The target is an AsnC family protein from Saccharopolyspora.

Target sequence: MGLQALIGVFAAAGTTREALTALLTEQEEIARAWTTAGSADALALIHARDSDHLEQIILRLQRTKAVVHTRTQILLTELVSRG

Starting nanobody (VHH) binder, numbered sequentially along the chain: QVQLVESGGGLVQAGGSLRLSCAASGNISRIKAAGWYRQTPGSQRELVATIRIRSGGRAGNTNYVDSVKGRFTISGDNAKNTVYLQMSSLKPEDTAVYYCNLLMFDKSEGEFLFYWGQGTQVTVSS

Predicted starting complex, target first:
Amino acid sequence: MGLQALIGVFAAAGTTREALTALLTEQEEIARAWTTAGSADALALIHARDSDHLEQIILRLQRTKAVVHTRTQILLTELVSRG
Amino acid sequence: QVQLVESGGGLVQAGGSLRLSCAASGNISRIKAAGWYRQTPGSQRELVATIRIRSGGRAGNTNYVDSVKGRFTISGDNAKNTVYLQMSSLKPEDTAVYYCNLLMFDKSEGEFLFYWGQGTQVTVSS
Repeated sequence: MGLQALIGVFAAAGTTREALTALLTEQEEIARAWTTAGSADALALIHARDSDHLEQIILRLQRTKAVVHTRTQILLTELVSRG
Repeated sequence: QVQLVESGGGLVQAGGSLRLSCAASGNISRIKAAGWYRQTPGSQRELVATIRIRSGGRAGNTNYVDSVKGRFTISGDNAKNTVYLQMSSLKPEDTAVYYCNLLMFDKSEGEFLFYWGQGTQVTVSS
């Protein structure tokens, strides 16, 4: 039961890794998060109860000026799972 | 890439009205939620109004900061990818830069997109 999603976070210029980490750490629904080599400054794996909860998480994350925008994909069927 | 463009700001006398618009450019499917915020120099950005838009495009829950209740109305129009803030009975203390944000769903890419606009100035003279 529930949803998994990947949130790509795009931070404002000058946002430190420490600031981004603190922001992400505050979100209890984030299971894991990474910086990336791609365009997003961070990619976060989250667990939400449903789509309304996912929307609330996204809205809460962008209350700060440090986050310029986000892109979020809902993860559906897990195709591979290895230990 | 999506850009948000606020418009409708400007100079107005106290007691007057303005309608702010926040339009999403680009290829998106629908707006799921939106907010209007305002900021004066030296202060943090303050929430003004939010709206969630239910399946089918009907307006869902709205919230307003107490100082604007009864004077401001937030609404959305998914056909135009636009959210509005109707401001009436304006007071000098409503003077600020107004920013919108939008939570959108792009069905073609299967993703949620959340963006801030760049801001529009509202100045209310006495």

Every structure and outcome here reflects a computed view of the interface, not a laboratory measurement.

## Round 1: Position 111

The first substitution takes binder glutamate 111 to valine. In the starting design, our first baseline, this CDR3 residue forms a salt bridge with target Arg71 and rests against Gln73.

The change is expected to help, and Val111 joins the baseline. Valine contacts target Arg71, Thr72 and Gln73, while binder Glu109 takes over the salt bridge. Hydrogen bonds from binder Phe114 and Trp116 to target Gln62 are lost. Valine favors an extended backbone, which probably suits a segment lying along a target strand.

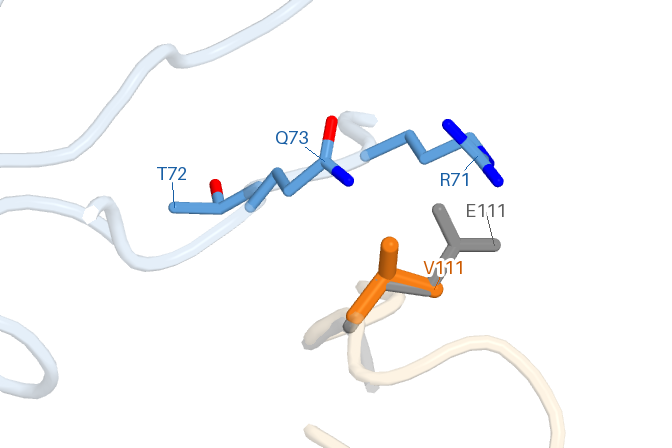
Glutamate 111 to valine, with the old side chain in gray, the new one in orange, and target Arg71, Thr72 and Gln73 in blue. In every panel, a dashed line is a polar contact in that particular model; a bond that most other predictions lack is treated as absent in the text.

## Round 2: Positions 101, 103, 110 and 113

In CDR3, asparagine 101 goes to isoleucine, leucine 103 to phenylalanine, glycine 110 to serine and leucine 113 to proline. Asn101 hydrogen-bonds to target Gln62, and Leu103 lies against the target helix at Glu55, Ile58 and Leu59. Gly110 grazes the target strand, where Leu113 meets Arg71.

This set is expected to hurt badly and is dropped. The binder can no longer be placed reliably. Proline may distort the extended backbone, but its effect cannot be separated from the others.

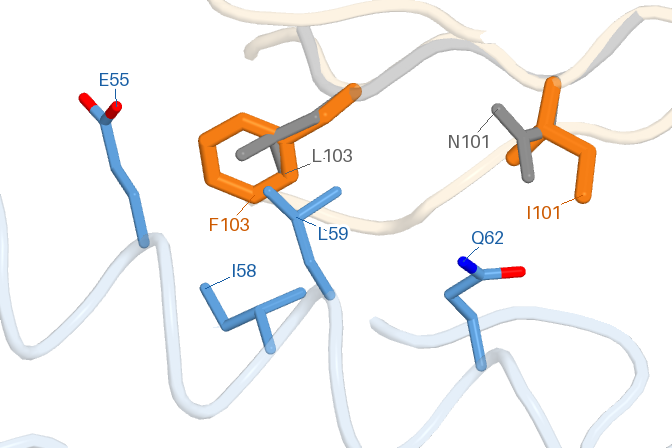
Leucine 103 to phenylalanine and asparagine 101 to isoleucine, overlaid on the baseline pose beside target Glu55, Ile58, Leu59 and Gln62.

## Round 3: Positions 109, 110, 113 and 115

The substitutions are glutamate 109 to serine, glycine 110 to valine, leucine 113 to serine and tyrosine 115 to aspartate. Glu109 and Leu113 both engage target Arg71, Gly110 skims the same strand, and Tyr115 leans on target His69.

Together they are expected to hurt, so the baseline stands. Target His69 gains hydrogen bonds to binder Asp115 and the Phe114 backbone, and binder Trp116 reaches target Val68. However, the Arg71 salt bridge disappears, Ser113 makes little contact, and Val111 leaves target Thr72 and Gln73. The losses along the strand seem to outweigh the gains.

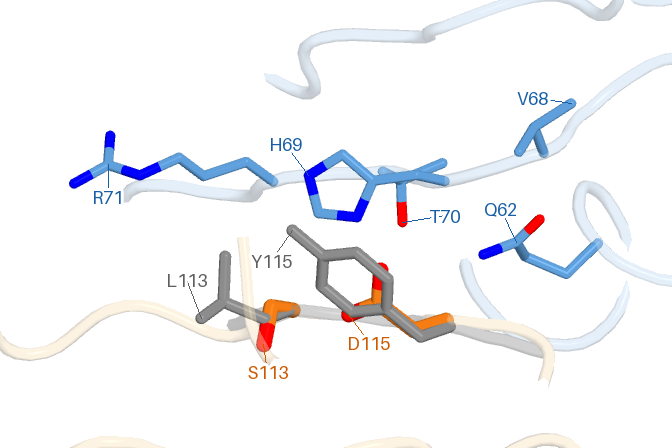
Tyrosine 115 to aspartate and leucine 113 to serine, near target Val68, His69, Thr70 and Arg71.

## Round 4: Position 115

Changing tyrosine 115 to histidine alters the binder ring that sits against target His69.

The expected effect is neutral, and the baseline keeps tyrosine. Histidine makes the same contact, suggesting that either ring can serve here.

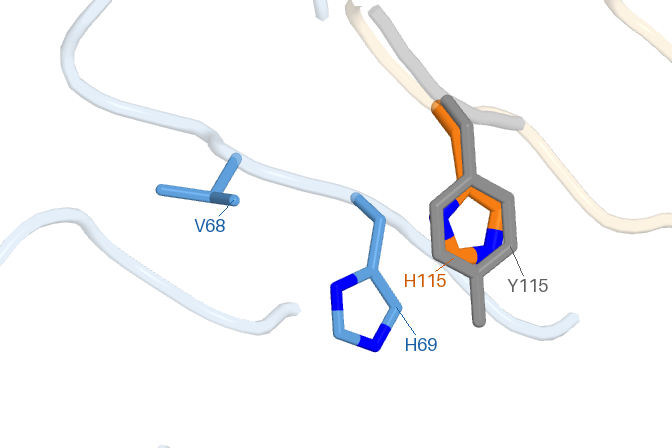
Tyrosine 115 to histidine, beside target Val68 and His69.

## Round 5: Position 113

Next comes leucine 113 to arginine, at the binder position resting on target Arg71.

This is expected to hurt severely, and leucine stays. No dependable arrangement of the complex emerges. A plausible cause is repulsion between the new positive charge and target Arg71.

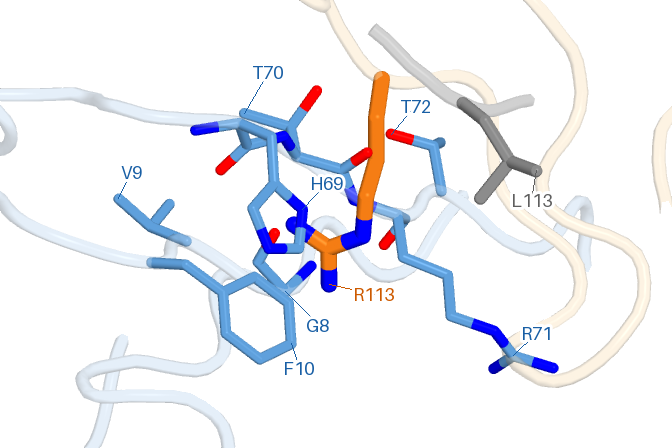
Leucine 113 to arginine, overlaid on the baseline pose near target Phe10, His69, Thr70, Arg71 and Thr72.

## Round 6: Position 52

In CDR2, the substitution is arginine 52 to tyrosine. The binder's arginine forms salt bridges with Asp52 and Glu55 on the target helix.

Tyrosine is expected to hurt and is not kept. It only brushes target Glu55 and Gln56. Giving up charge pairing with this acidic patch, with nothing gained elsewhere, is the likely cost.

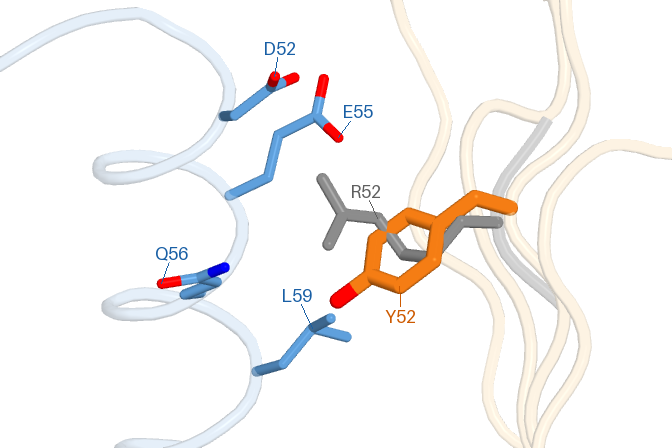
Binder arginine 52 to tyrosine, facing target Asp52, Glu55, Gln56 and Leu59.

## Round 7: Positions 103 and 114

This round pairs leucine 103 to methionine with phenylalanine 114 to tryptophan. Both original residues cover target Ile58 and Leu59. Leu103 also meets target Glu55, while Phe114 touches target Gln62 and shares a backbone hydrogen bond with Thr70.

The pair is expected to hurt greatly, leaving the baseline unchanged. The predicted complex is too uncertain to give contacts. Either side chain could disturb the fit against the helix.

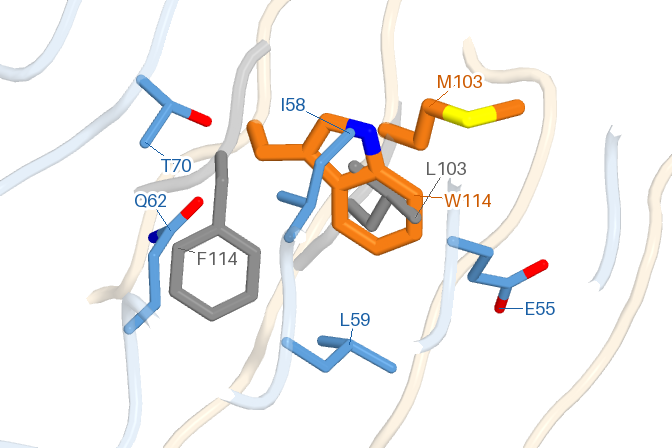
Phenylalanine 114 to tryptophan and leucine 103 to methionine, with target Glu55, Ile58, Leu59, Gln62 and Thr70.

## Round 8: Positions 52 and 114

Here arginine 52 goes to threonine and phenylalanine 114 to serine. The arginine pairs with target Asp52 and Glu55, and the ring lies over target Ile58, Leu59 and Gln62.

Little difference is expected, and neither substitution is adopted. Thr52 has no lasting contact. Ser114 retains the backbone pairing with target Thr70 and adds hydrogen bonds to Thr70 and Gln62. Binder Trp116 settles against target Gln62 and Arg63, bonding to the Gln62 backbone. These gains may offset the lost salt bridges and ring contacts, so position 114 apparently need not be aromatic.

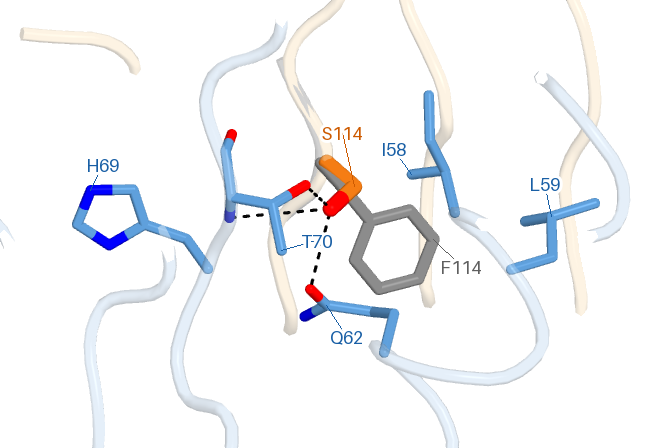
Phenylalanine 114 to serine, among target Ile58, Leu59, Gln62, His69 and Thr70.

## Round 9: Positions 32, 52, 103 and 107

All three CDRs change: lysine 32 to arginine, arginine 52 to isoleucine, leucine 103 to phenylalanine and lysine 107 to tyrosine. The first three residues all contact target Glu55, among other partners on the helix, whereas Lys107 has no consistent partner.

The combination is expected to hurt substantially and is discarded. It yields no trustworthy placement. Removing a positive charge while enlarging a side chain against the helix may be responsible, though no single cause is isolated.

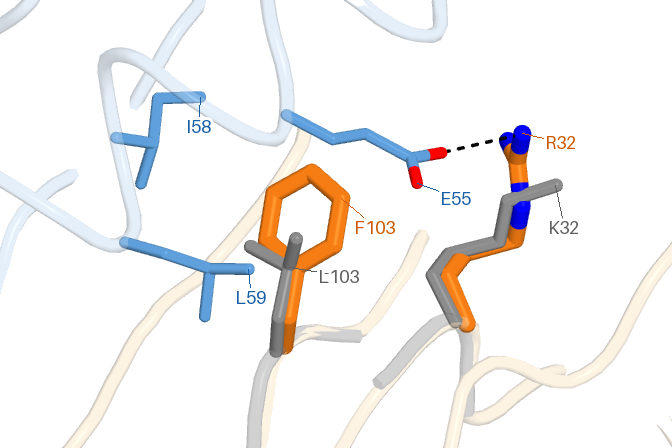
Leucine 103 to phenylalanine and lysine 32 to arginine, near target Glu55, Ile58 and Leu59.

## Round 10: Positions 103, 110, 111 and 114

Leucine 103 goes to isoleucine, glycine 110 to asparagine, valine 111 to tyrosine and phenylalanine 114 to tyrosine. Leu103 and Phe114 face target Ile58 and Leu59, while Gly110 and Val111 follow the target strand around Gln73.

These substitutions are expected to hurt a great deal, and none is retained. With the binder's position unresolved, contacts cannot explain why.

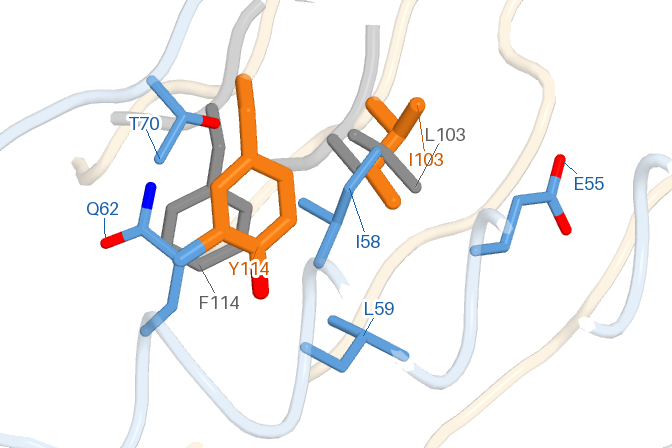
Phenylalanine 114 to tyrosine and leucine 103 to isoleucine, with target Glu55, Ile58, Leu59, Gln62 and Thr70.

## Round 11: Position 114

Phenylalanine 114 to tryptophan now appears alone, replacing the ring that contacts target Ile58, Leu59 and Gln62.

Even by itself it is expected to hurt badly, so Phe114 remains. No reliable pose is found, perhaps because the larger ring cannot fit while the backbone pairs with target Thr70. This substitution could account for round 7, leaving the effect of Met103 unknown.

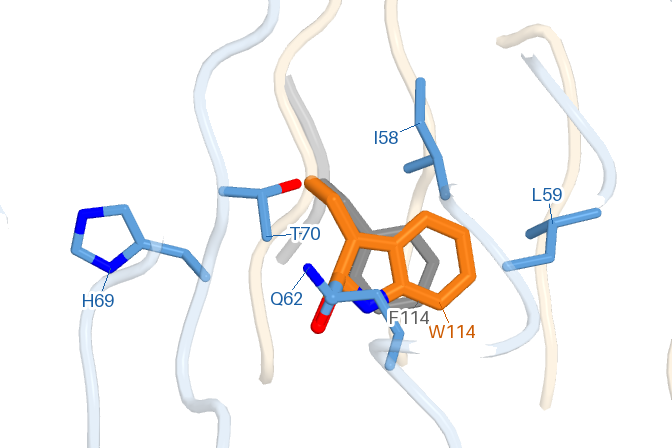
Phenylalanine 114 to tryptophan, among target Ile58, Leu59, Gln62, His69 and Thr70.

## Round 12: Position 111

The substitution is valine 111 to asparagine, where the binder lies along target Arg71, Thr72 and Gln73.

Asparagine is expected to hurt sharply, and valine stays. The prediction gives no settled interface. Although similar in size, asparagine is polar and less inclined to form a strand, which may weaken this segment's alignment with the target.

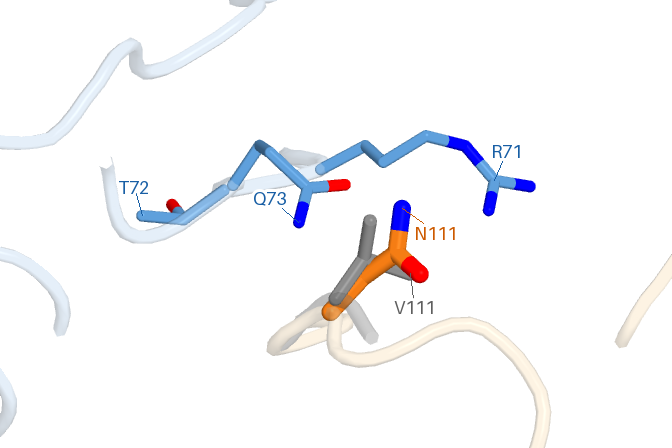
Valine 111 to asparagine, beside target Arg71, Thr72 and Gln73.

## Round 13: Positions 52, 103, 112 and 113

This variant takes arginine 52 to serine, leucine 103 to aspartate, phenylalanine 112 to isoleucine and leucine 113 to methionine. Phe112 nestles among target Leu54, Glu55, Ile58 and Ile74, its backbone paired with Thr72. Binder Arg52 and Leu103 engage the helix, and Leu113 meets target Arg71.

The set is expected to hurt severely and is left behind. No credible pose results. Aspartate near target Glu55 and the nonpolar helix face looks unfavorable, but any of the substitutions could contribute.

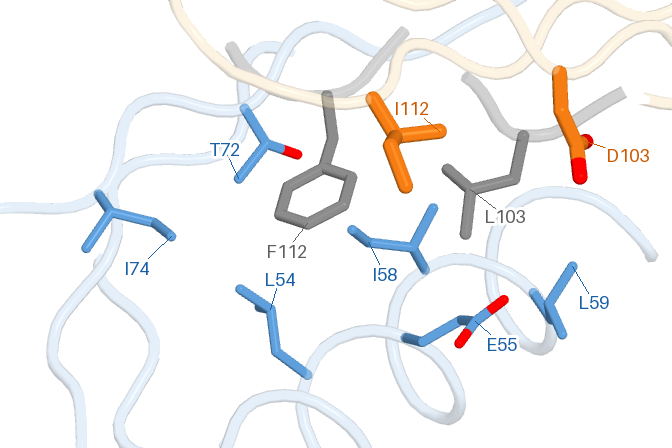
Phenylalanine 112 to isoleucine and leucine 103 to aspartate, with target Leu54, Glu55, Ile58, Leu59 and Ile74.

## Round 14: Positions 112 and 114

Two binder rings change, phenylalanine 112 to tyrosine and phenylalanine 114 to asparagine. The first contacts target Leu54, Glu55, Ile58 and Ile74, and the second Ile58, Leu59 and Gln62.

This pair is expected to help, and both enter the baseline. Tyr112 preserves the ring contacts and adds a hydrogen bond to target Glu55. Asn114 gives up target Leu59 but still touches Ile58 and Gln62. Backbone pairing with target Thr70 and Thr72 survives. The added bond and a compact residue at 114 may both contribute, since neither substitution is tested alone.

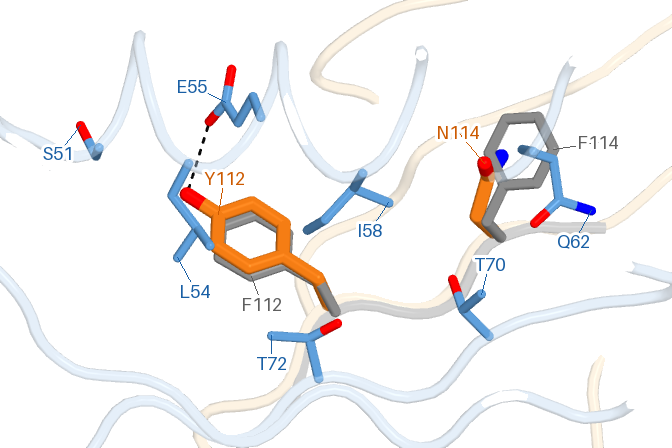
Phenylalanine 112 to tyrosine and phenylalanine 114 to asparagine, with target Leu54, Glu55, Ile58, Gln62, Thr70 and Thr72.

## Round 15: Position 111

Valine 111 to glutamate restores the starting residue where valine contacts target Arg71, Thr72 and Gln73.

The reversal is expected to hurt, so Val111 is kept. Glu111 regains its salt bridge with target Arg71, but binder Glu109 loses its own and instead makes a backbone hydrogen bond with target Gln73. The bridge merely changes hands while valine's contacts vanish, a likely net loss that agrees with round 1.

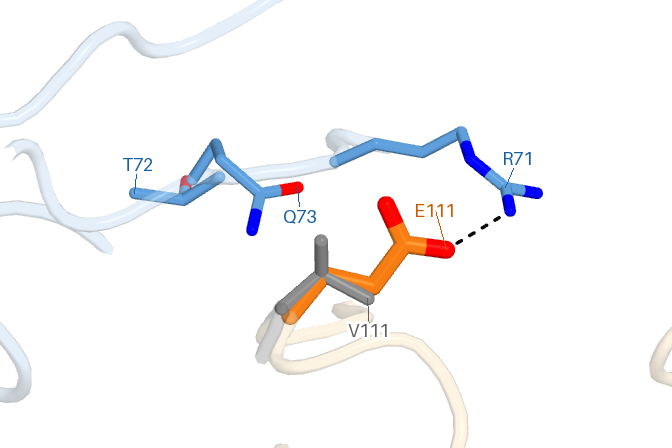
Valine 111 to glutamate, beside target Arg71, Thr72 and Gln73.

## Round 16: Position 110

Glycine 110 to methionine adds a long side chain where the binder only skims target Thr72, Gln73 and Ile74.

It is expected neither to help nor to hurt, and glycine stays. Methionine makes the same faint contacts, so its side chain apparently finds little to hold.

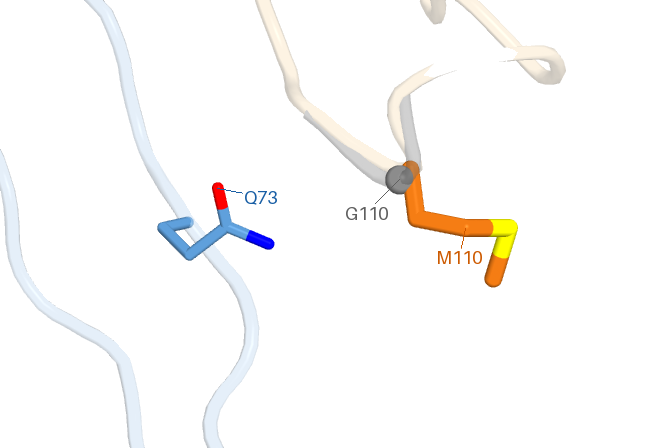
Glycine 110 to methionine, near target Gln73.

## Round 17: Positions 32, 33, 106 and 113

The substitutions are lysine 32 to arginine, alanine 33 to asparagine, aspartate 106 to asparagine and leucine 113 to tyrosine. In CDR1, Lys32 touches target Glu55 and Ala33 touches target Leu59. In CDR3, Asp106 has no stable partner and Leu113 rests on target Arg71.

The group is expected to help and is carried forward. Arg32 forms a salt bridge with target Glu55, Asn33 and Tyr113 keep their predecessors' partners, and Asn106 remains unengaged. New backbone hydrogen bonds link binder Glu109 to target Gln73 and binder Gly110 to target Ile74. Meanwhile, binder Arg52 loses its bridge to target Glu55, Glu109 loses its bridge to target Arg71, and Val111 leaves target Thr72. Longer strand pairing may explain the gain, but the credit belongs to the whole group.

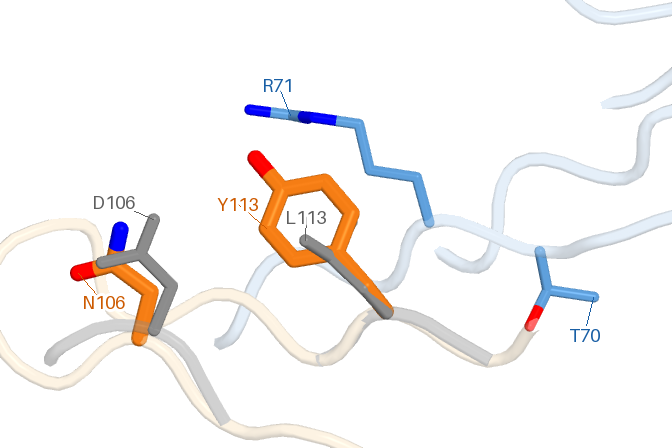
Leucine 113 to tyrosine and aspartate 106 to asparagine, with target Thr70 and Arg71.

## The resulting design

The best design combines rounds 1, 14 and 17. It is predicted to be far better than the start, with a confidently modelled interface.

Final sequence: QVQLVESGGGLVQAGGSLRLSCAASGNISRIRNAGWYRQTPGSQRELVATIRIRSGGRAGNTNYVDSVKGRFTISGDNAKNTVYLQMSSLKPEDTAVYYCNLLMFNKSEGVYYNYWGQGTQVTVSS

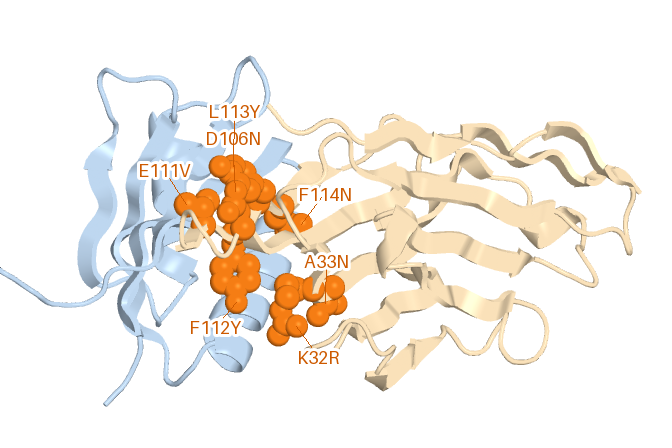
The whole final complex, with the target in pale blue, the binder in pale orange and side chains that differ from the start as orange spheres.

## What this target wants

The predictions favor an extended CDR3 running along the target strand, with the backbones of binder residues 110, 112 and 114 bonded to target Ile74, Thr72 and Thr70, respectively. Along this stretch, they prefer valine at 111 to glutamate or asparagine. They accept leucine or tyrosine at 113 against target Arg71, and tyrosine or histidine at 115 against target His69.

Toward the helix, the favored design places an aromatic ring at 112 among target Leu54, Ile58 and Ile74, with tyrosine also bonding to Glu55. Leucine at 103 covers target Ile58 and Leu59. Every variant replacing it fares much worse, although each carries other substitutions too. Position 114 accommodates phenylalanine or, in the combinations tried, a small polar residue. Arginines at binder positions 32 and 52 complement target Glu55 and Asp52.

The clearest things to avoid are tryptophan at 114, arginine at 113 and asparagine at 111, each expected to hurt greatly on its own. Tyrosine at 52 and glutamate at 111 carry smaller predicted costs.